The target is an HTH-type transcriptional regulator.

Target sequence: MDNIDIGEKISHLRKEKSLSIRDLAKLANVTPSLLSQLERGLSNPSLNTIKAISKALDVPLFSFFIDEVNNKDLIVRKDSRRKVIFPKNNDIVFEILSPESANSIEFAIVNLIPYSQISNELMSHKSIELAYVLEGKIKIYIEDDEFILESGDSVTLPPGTNHRWENPFNEQAKIIFSINFK

Starting minibinder: SNSDDLSTLLFINKALKDGKIVEVEITVIAKIENEKQRELTRQLAIRMFMIMTGVDEPEGIEVKVYDLNKQ

Folding the sequences together gives this model.
Amino acid sequence: MDNIDIGEKISHLRKEKSLSIRDLAKLANVTPSLLSQLERGLSNPSLNTIKAISKALDVPLFSFFIDEVNNKDLIVRKDSRRKVIFPKNNDIVFEILSPESANSIEFAIVNLIPYSQISNELMSHKSIELAYVLEGKIKIYIEDDEFILESGDSVTLPPGTNHRWENPFNEQAKIIFSINFK
Amino acid sequence: SNSDDLSTLLFINKALKDGKIVEVEITVIAKIENEKQRELTRQLAIRMFMIMTGVDEPEGIEVKVYDLNKQ
């Protein structure tokens, strides 16, 4: 079965955490009757109800939408990568290296054309970021410092580290990065 | 990839910036087998926006999903 009933997923996760129906219902601020009906597939949960249950179970919301994973679905082929494109800068394309089943972590390539940047302001993430220069050269600003990274160089950005990327050079740069996302 | 139009990609119209609210259109190219995958794909686009901009709770994100199975 490629699809998992949301109700069955709720029941499975609840039991993994050793919670009774009454325990989870209290944590999610729903009635035990509603939760019992949801788990048995007798009613369809609203998105707000799924969010409340997700928070009560301490699991990501997307975990209720993920189908059963076959080993072939762990592999992402180069010609089948998902691509995310931003309209204000059509030269920024993220190629997603992680499969759909790995939604807790982003693993991607970003392409930066010559004389471009991802952002003109420093930013930070709540999670650690790992990055590796796959092609070209890139400038990274880390707090008040700046560094030039060349192909083969890597950087680890602790949570909360303000940074930004710029390609001030006349050749394309490709950066592979990984970041946990909640 | 079976479509040249998808590899060149059309610009998705615009983002309006009004201090605290950003209206953004994002294009995601993916194979979609069911409605659950469509929602996961939409959430991927929002997460990439959050990673790119540092915005924690973006509003006004319109995600256009280009389904390779239907193109």

Every structure and binding outcome here is predicted by computation, and none has been measured.

What happens with histidine in place of Gln43, a residue on the binder's helix that only grazes the target's Leu61 and Phe62?

Prediction: Binding is about the same, so the starting design remains the parent, the design on which the next mutation is made. His43 makes no lasting contact, which suggests that the glutamine's light touch contributes little.

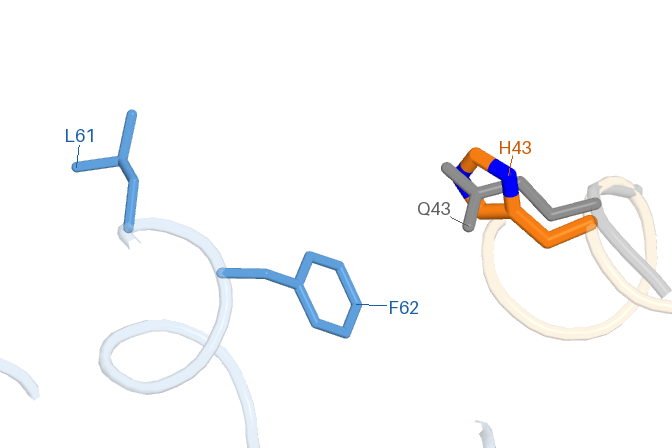
Histidine in place of Gln43 near target Leu61 and Phe62, with the old side chain gray, the new one orange and target residues blue. Each close-up shows one of several predicted models, with close polar atoms joined by dashes; the text follows the consensus of the predictions, so the two can differ.

What about alanine in place of Lys36? This helix lysine forms a salt bridge with the target's Asp67, rests against its Phe65 and hydrogen-bonds to its Ile4 backbone.

Prediction: Computed binding holds level, and the parent stays. Ala36 keeps only a faint touch on Phe65, so the lysine's contacts appear dispensable here.

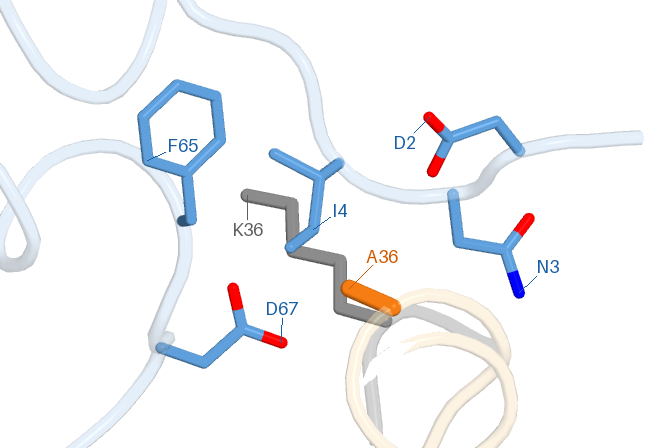
Alanine in place of Lys36, with target Ile4, Phe65 and Asp67.

Does anything change with arginine in place of Glu25, which sits on the binder's second strand and brushes target Pro87?

Prediction: There is little change in predicted binding, and the mutation is dropped. Arg25 finds no steady partner, which may explain why reversing the charge is tolerated. Elsewhere, binder Leu10 meets target Glu121.

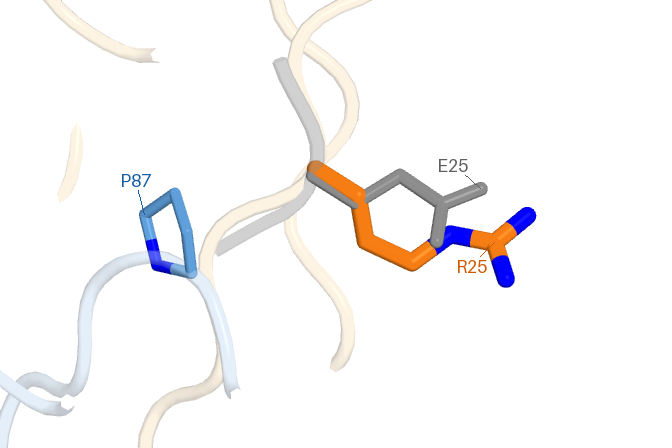
Arginine in place of Glu25, with target Pro87.

How does the binder fare with glutamine in place of Leu44, a helix residue nestled against target Arg82, Val84 and Ile96?

Prediction: This step leaves modelled binding similar, and leucine stays. Gln44 keeps Ile96 and hydrogen-bonds to the target backbone at Ser98 and Pro99. These bonds may offset the lost nonpolar contact, though several neighboring contacts also rearrange.

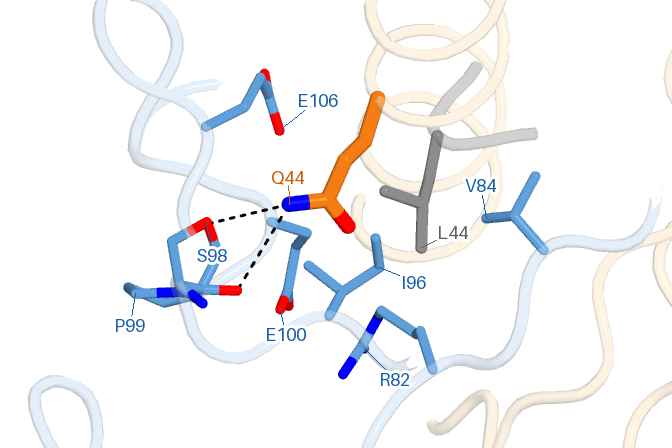
Glutamine in place of Leu44, among target Arg82, Val84, Ile96, Ser98 and Pro99.

What follows from glutamine in place of both Phe11 and Ala15, first-strand residues with no regular target contact?

Prediction: Binding is essentially unchanged, and neither mutation is kept. The glutamines also stay clear of the target, a likely reason for the lack of effect, although binder Asp5 now touches target Asn89.

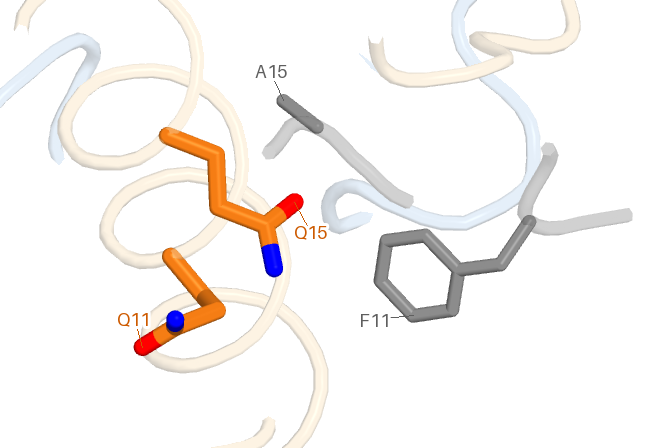
Glutamine in place of Phe11 and Ala15, with the old binder overlaid on the new pose.

What does glutamate in place of Gln43 do, where the helix lightly touches target Leu61 and Phe62?

Prediction: Predicted binding is stronger, and Glu43 enters the parent. It settles against Phe62, while binder Val28 loses target Val84 and binder Leu40 loses target Phe65. The firmer contact, which neither glutamine nor histidine makes, may account for the gain. The role of the charge is unclear.

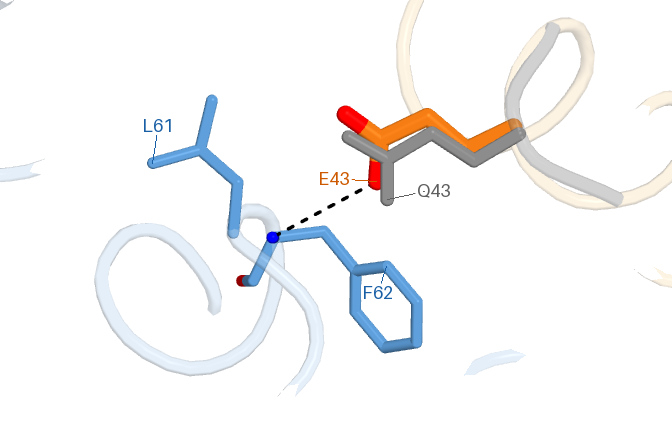
Glutamate in place of Gln43, beside target Leu61 and Phe62.

In this parent, Leu10 on the first strand lies against target Glu121. What comes of alanine in place of Leu10?

Prediction: Expected binding hardly moves, and leucine is retained. Ala10 just skims target Ser119 and Asn120, so the contact with Glu121 seems to matter little.

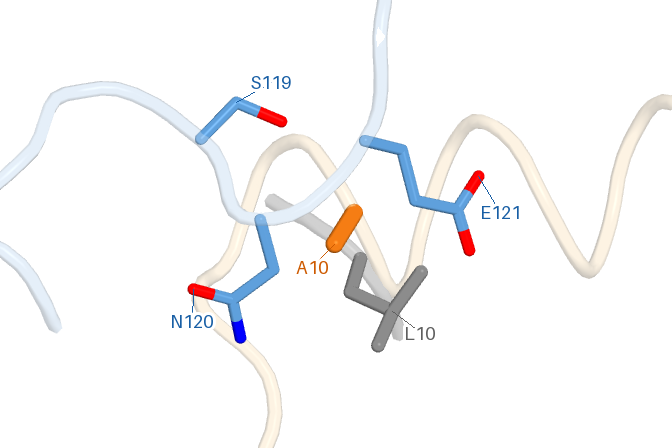
Alanine in place of Leu10, with target Ser119, Asn120 and Glu121.

Does alanine in place of Glu57, a binder loop residue with no steady target partner, make a difference?

Prediction: Binding comes out weaker, so the parent keeps its glutamate. Ala57 has no partner either, and the binder even gains contacts elsewhere, including a salt bridge from its Lys17 to target Glu121. The contacts do not explain this loss.

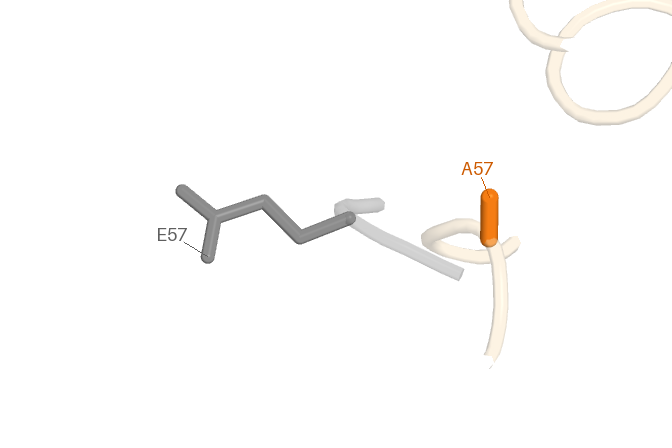
Alanine in place of Glu57, with the old binder superimposed on the new pose.

What about arginine in place of Leu44, the helix residue that meets target Arg82, Val84 and Ile96?

Prediction: The mutation gives weaker predicted binding and is discarded. The binder cannot be placed reliably, so its new contacts are unknown. Since neutral glutamine is tolerated here, the trouble may be a long, positive side chain beside nonpolar residues and the target's own Arg82.

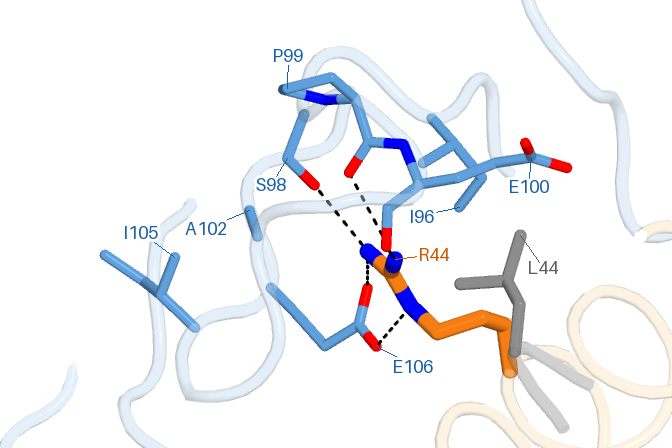
Arginine in place of Leu44, with target Ile96, Ser98, Pro99, Glu100 and Glu106.

What happens with glutamine in place of Glu25 and tyrosine in place of Arg47? Glu25 grazes target Pro87. Arg47, on the helix, touches target Phe62 and Phe181 and forms a salt bridge with target Glu106, but lies near the like charge of target Arg82.

Prediction: Modelled binding is weaker, and the parent stands. The arrangement of the complex is too uncertain to assign contacts. Tyrosine cannot supply the salt bridge, a plausible cause, but this step does not separate the two mutations.

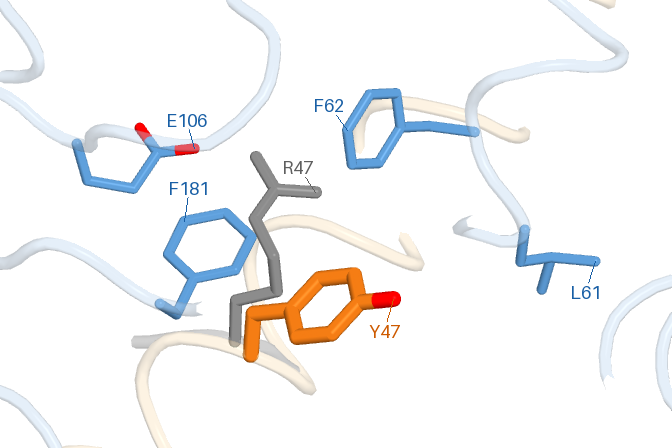
Tyrosine in place of Arg47, with target Leu61, Phe62, Glu106 and Phe181.

How do isoleucine in place of Thr27 and valine in place of Ile32 work together? Thr27, on the second strand, shares a backbone hydrogen bond with target Ile85, while the loop residue Ile32 has no consistent contact.

Prediction: The pair makes predicted binding stronger, and both are carried forward. Neither new residue holds the target steadily. Instead the binder shifts: its Thr8 pairs with the backbone of target Lys83 and Ile85, its Leu9 leans on Ile85, and several second-strand contacts disappear. Isoleucine and valine both suit extended backbones, so the benefit may be indirect, and neither can be credited alone.

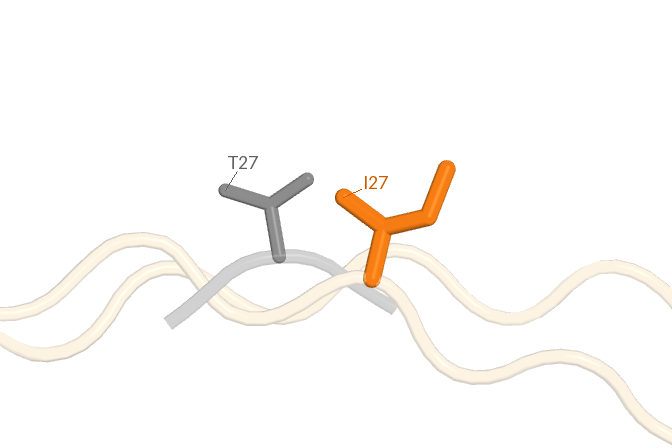
Isoleucine in place of Thr27, with the old binder overlaid on the new pose.

What of tryptophan in place of Arg42 together with methionine in place of Leu44? Both sit on the helix, where Arg42 has no steady contact and Leu44 now touches target Val84.

Prediction: Computed binding is far stronger, and this design becomes the parent. Met44 reaches both Val84 and Ile96 of the target, while Trp42 has no lasting contact. The binder shifts again, releasing the Thr8 and Leu9 contacts and bringing its Val24 onto target Phe86 and its Glu25 onto target Pro87 and Lys88. Flexible, nonpolar methionine may fit this patch better than branched leucine, polar glutamine or charged arginine, but tryptophan could also contribute through the binder's fold.

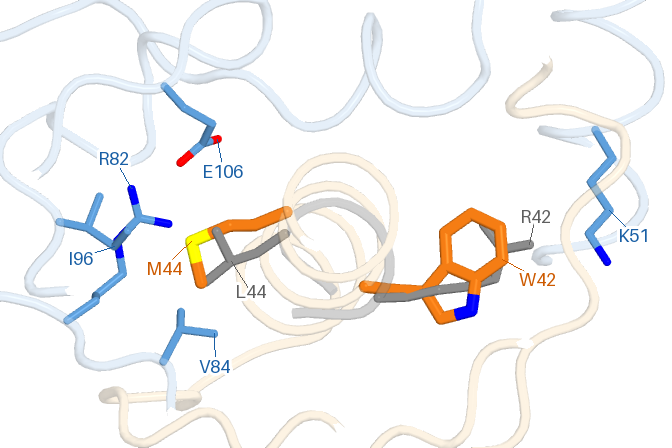
Methionine in place of Leu44 and tryptophan in place of Arg42, with target Lys51, Arg82, Val84, Ile96 and Glu106.

What results from asparagine in place of Ala30 and valine in place of Ile51? Ala30, on the second strand, touches target Arg82, and Ile51, on the helix, sits against target Glu106, Phe177, Ile179 and Phe181.

Prediction: Binding is much weaker, and both mutations are dropped. Asn30 still meets Arg82. Val51 keeps the two phenylalanines and adds target Phe94, but loses Glu106 and Ile179. The shorter side chain may underfill this largely hydrophobic site, although the asparagine could share the blame.

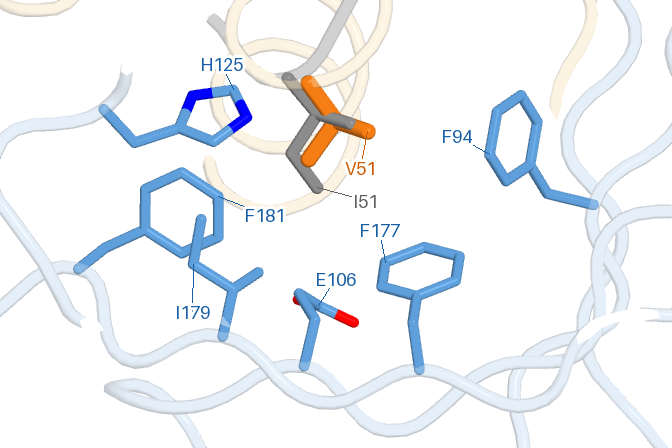
Valine in place of Ile51, among target Phe94, Glu106, Phe177, Ile179 and Phe181.

And arginine in place of Ile51 on its own, facing the same target cluster of Glu106, Phe177, Ile179 and Phe181?

Prediction: Far weaker binding is expected, so isoleucine stays. In a shifted pose, Arg51 forms a salt bridge with Glu106 and hydrogen-bonds to the backbone of target Asn103, but leaves Phe177 and Ile179. Binder Arg47 also loses its packing against Glu106 and Phe181. The new polar bonds apparently cannot repay the lost hydrophobic fit.

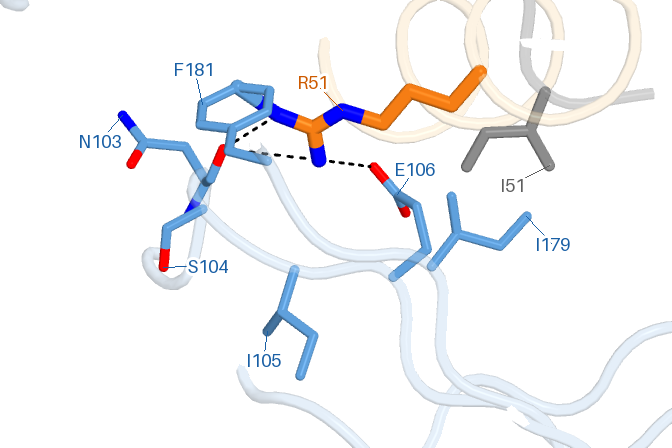
Arginine in place of Ile51, with the old binder overlaid on the new pose near target Asn103, Glu106, Ile179 and Phe181.

How does the parent respond to valine in place of Glu25 and threonine in place of Arg47? Glu25 now touches target Pro87 and forms a salt bridge with target Lys88. Arg47 bridges to target Glu106, bonds to the backbone of target Asn103 and lies against target Phe181.

Prediction: This step makes predicted binding much weaker and is not kept. Val25 still touches Pro87 and Lys88, and Thr47 still touches Glu106 and Phe181, but both salt bridges and the Asn103 bond are gone. Charge pairing probably matters at one or both positions.

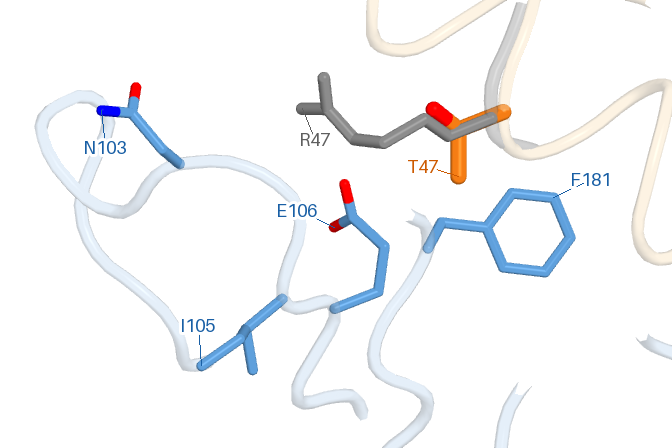
Threonine in place of Arg47, with target Asn103, Ile105, Glu106 and Phe181.

What about leucine in place of Ile27 and phenylalanine in place of Thr53? Ile27 now pairs with the backbone of target Ile85 and touches target Pro87, while Thr53, on the helix, brushes target Met123.

Prediction: Modelled binding is weaker by a wide margin, and the parent is retained. Leu27 keeps the backbone bond but leans on Ile85 instead of Pro87. Phe53 meets target Phe86, which binder Met48 loses. The new ring may displace Met48, or leucine may support the strand less well, and the two effects cannot be told apart.

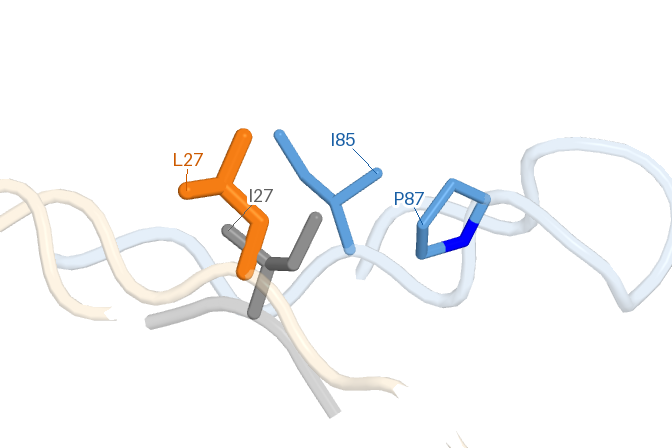
Leucine in place of Ile27, with target Ile85 and Pro87.

What does glutamate in place of Lys36 do, given this helix lysine's salt bridge with target Asp67?

Prediction: Binding becomes far weaker, so lysine remains. Glu36 has no stable contact, binder Leu40 loses target Glu100, and binder Arg47 loses target Asn103. Because alanine is tolerated here, albeit in an earlier parent, repulsion from Asp67 is a likelier cause than the missing bridge alone.

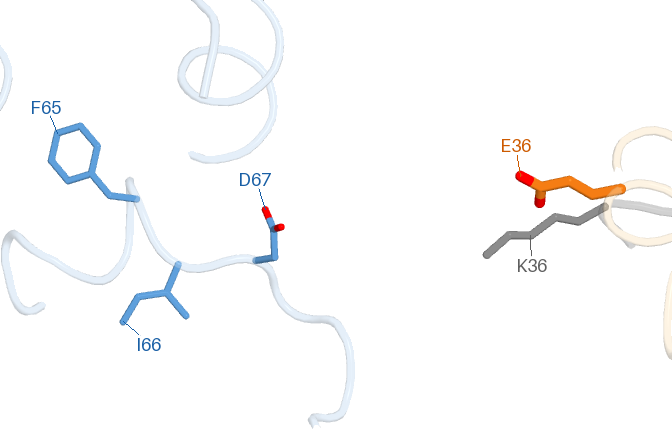
Glutamate in place of Lys36, with target Phe65, Ile66 and Asp67.

What follows from serine in place of Glu25 and leucine in place of Met48? Glu25 touches target Pro87 and pairs with target Lys88, while Met48 reaches from the helix to target Val84, Phe86, Phe94 and Glu106.

Prediction: Computed binding is much weaker, and neither mutation is adopted. No dependable model of the complex emerges. Branched leucine may fit poorly between the aromatic rings, and serine cannot form the salt bridge, but both explanations are conjecture.

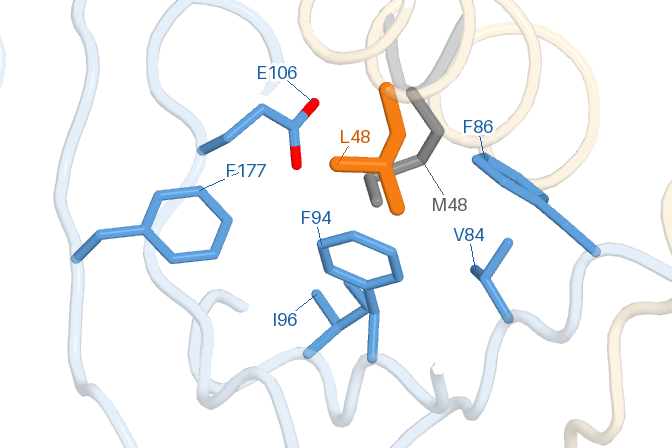
Leucine in place of Met48, among target Val84, Phe86, Phe94 and Glu106.

The best design overall carries Ile27, Val32, Trp42, Glu43 and Met44, and its predicted binding is far stronger than that of the starting design, with a confidently modelled interface.

Final sequence: SNSDDLSTLLFINKALKDGKIVEVEIIVIAKVENEKQRELTWEMAIRMFMIMTGVDEPEGIEVKVYDLNKQ

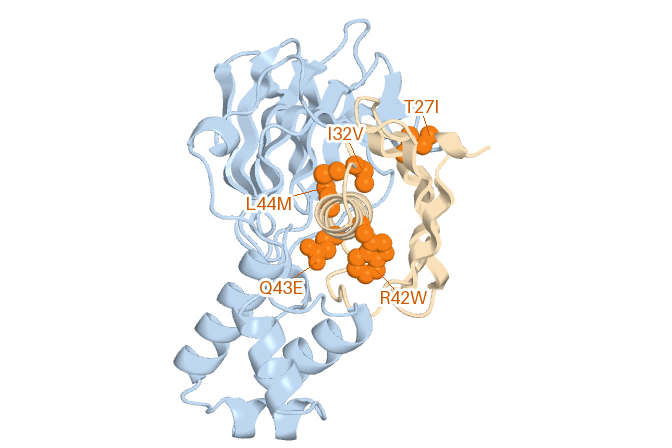
The whole final complex, with the target pale blue, the binder pale orange and the side chains that differ from the start as orange spheres.

Against this target, the predictions favor a binder that offers a strand edge beside a largely nonpolar helix face. On the strand, Ile27 and Ile29 pair with the backbone of target Ile85 and Lys83, while Val24 and Ile26 cover target Phe86. On the helix, flexible Met44, Met48 and Met52 spread over target Val84, Phe86, Phe94 and Ile96, and Ile51 fits against target Phe177, Ile179 and Phe181. Glutamate is favored at binder position 43, though it has no steady contact in the final complex.

Around that core, the predictions favor complementary charges: binder Arg47 with target Glu106, binder Glu25 with target Lys88, and binder Asp56 and Glu57 with target Lys126. They argue against arginine at binder positions 44 and 51, and against a negative charge at position 36 opposite target Asp67. Shortening Ile51, replacing Arg47 or Met48, and adding bulk at Thr53 also look unfavorable, though that evidence comes only from paired mutations.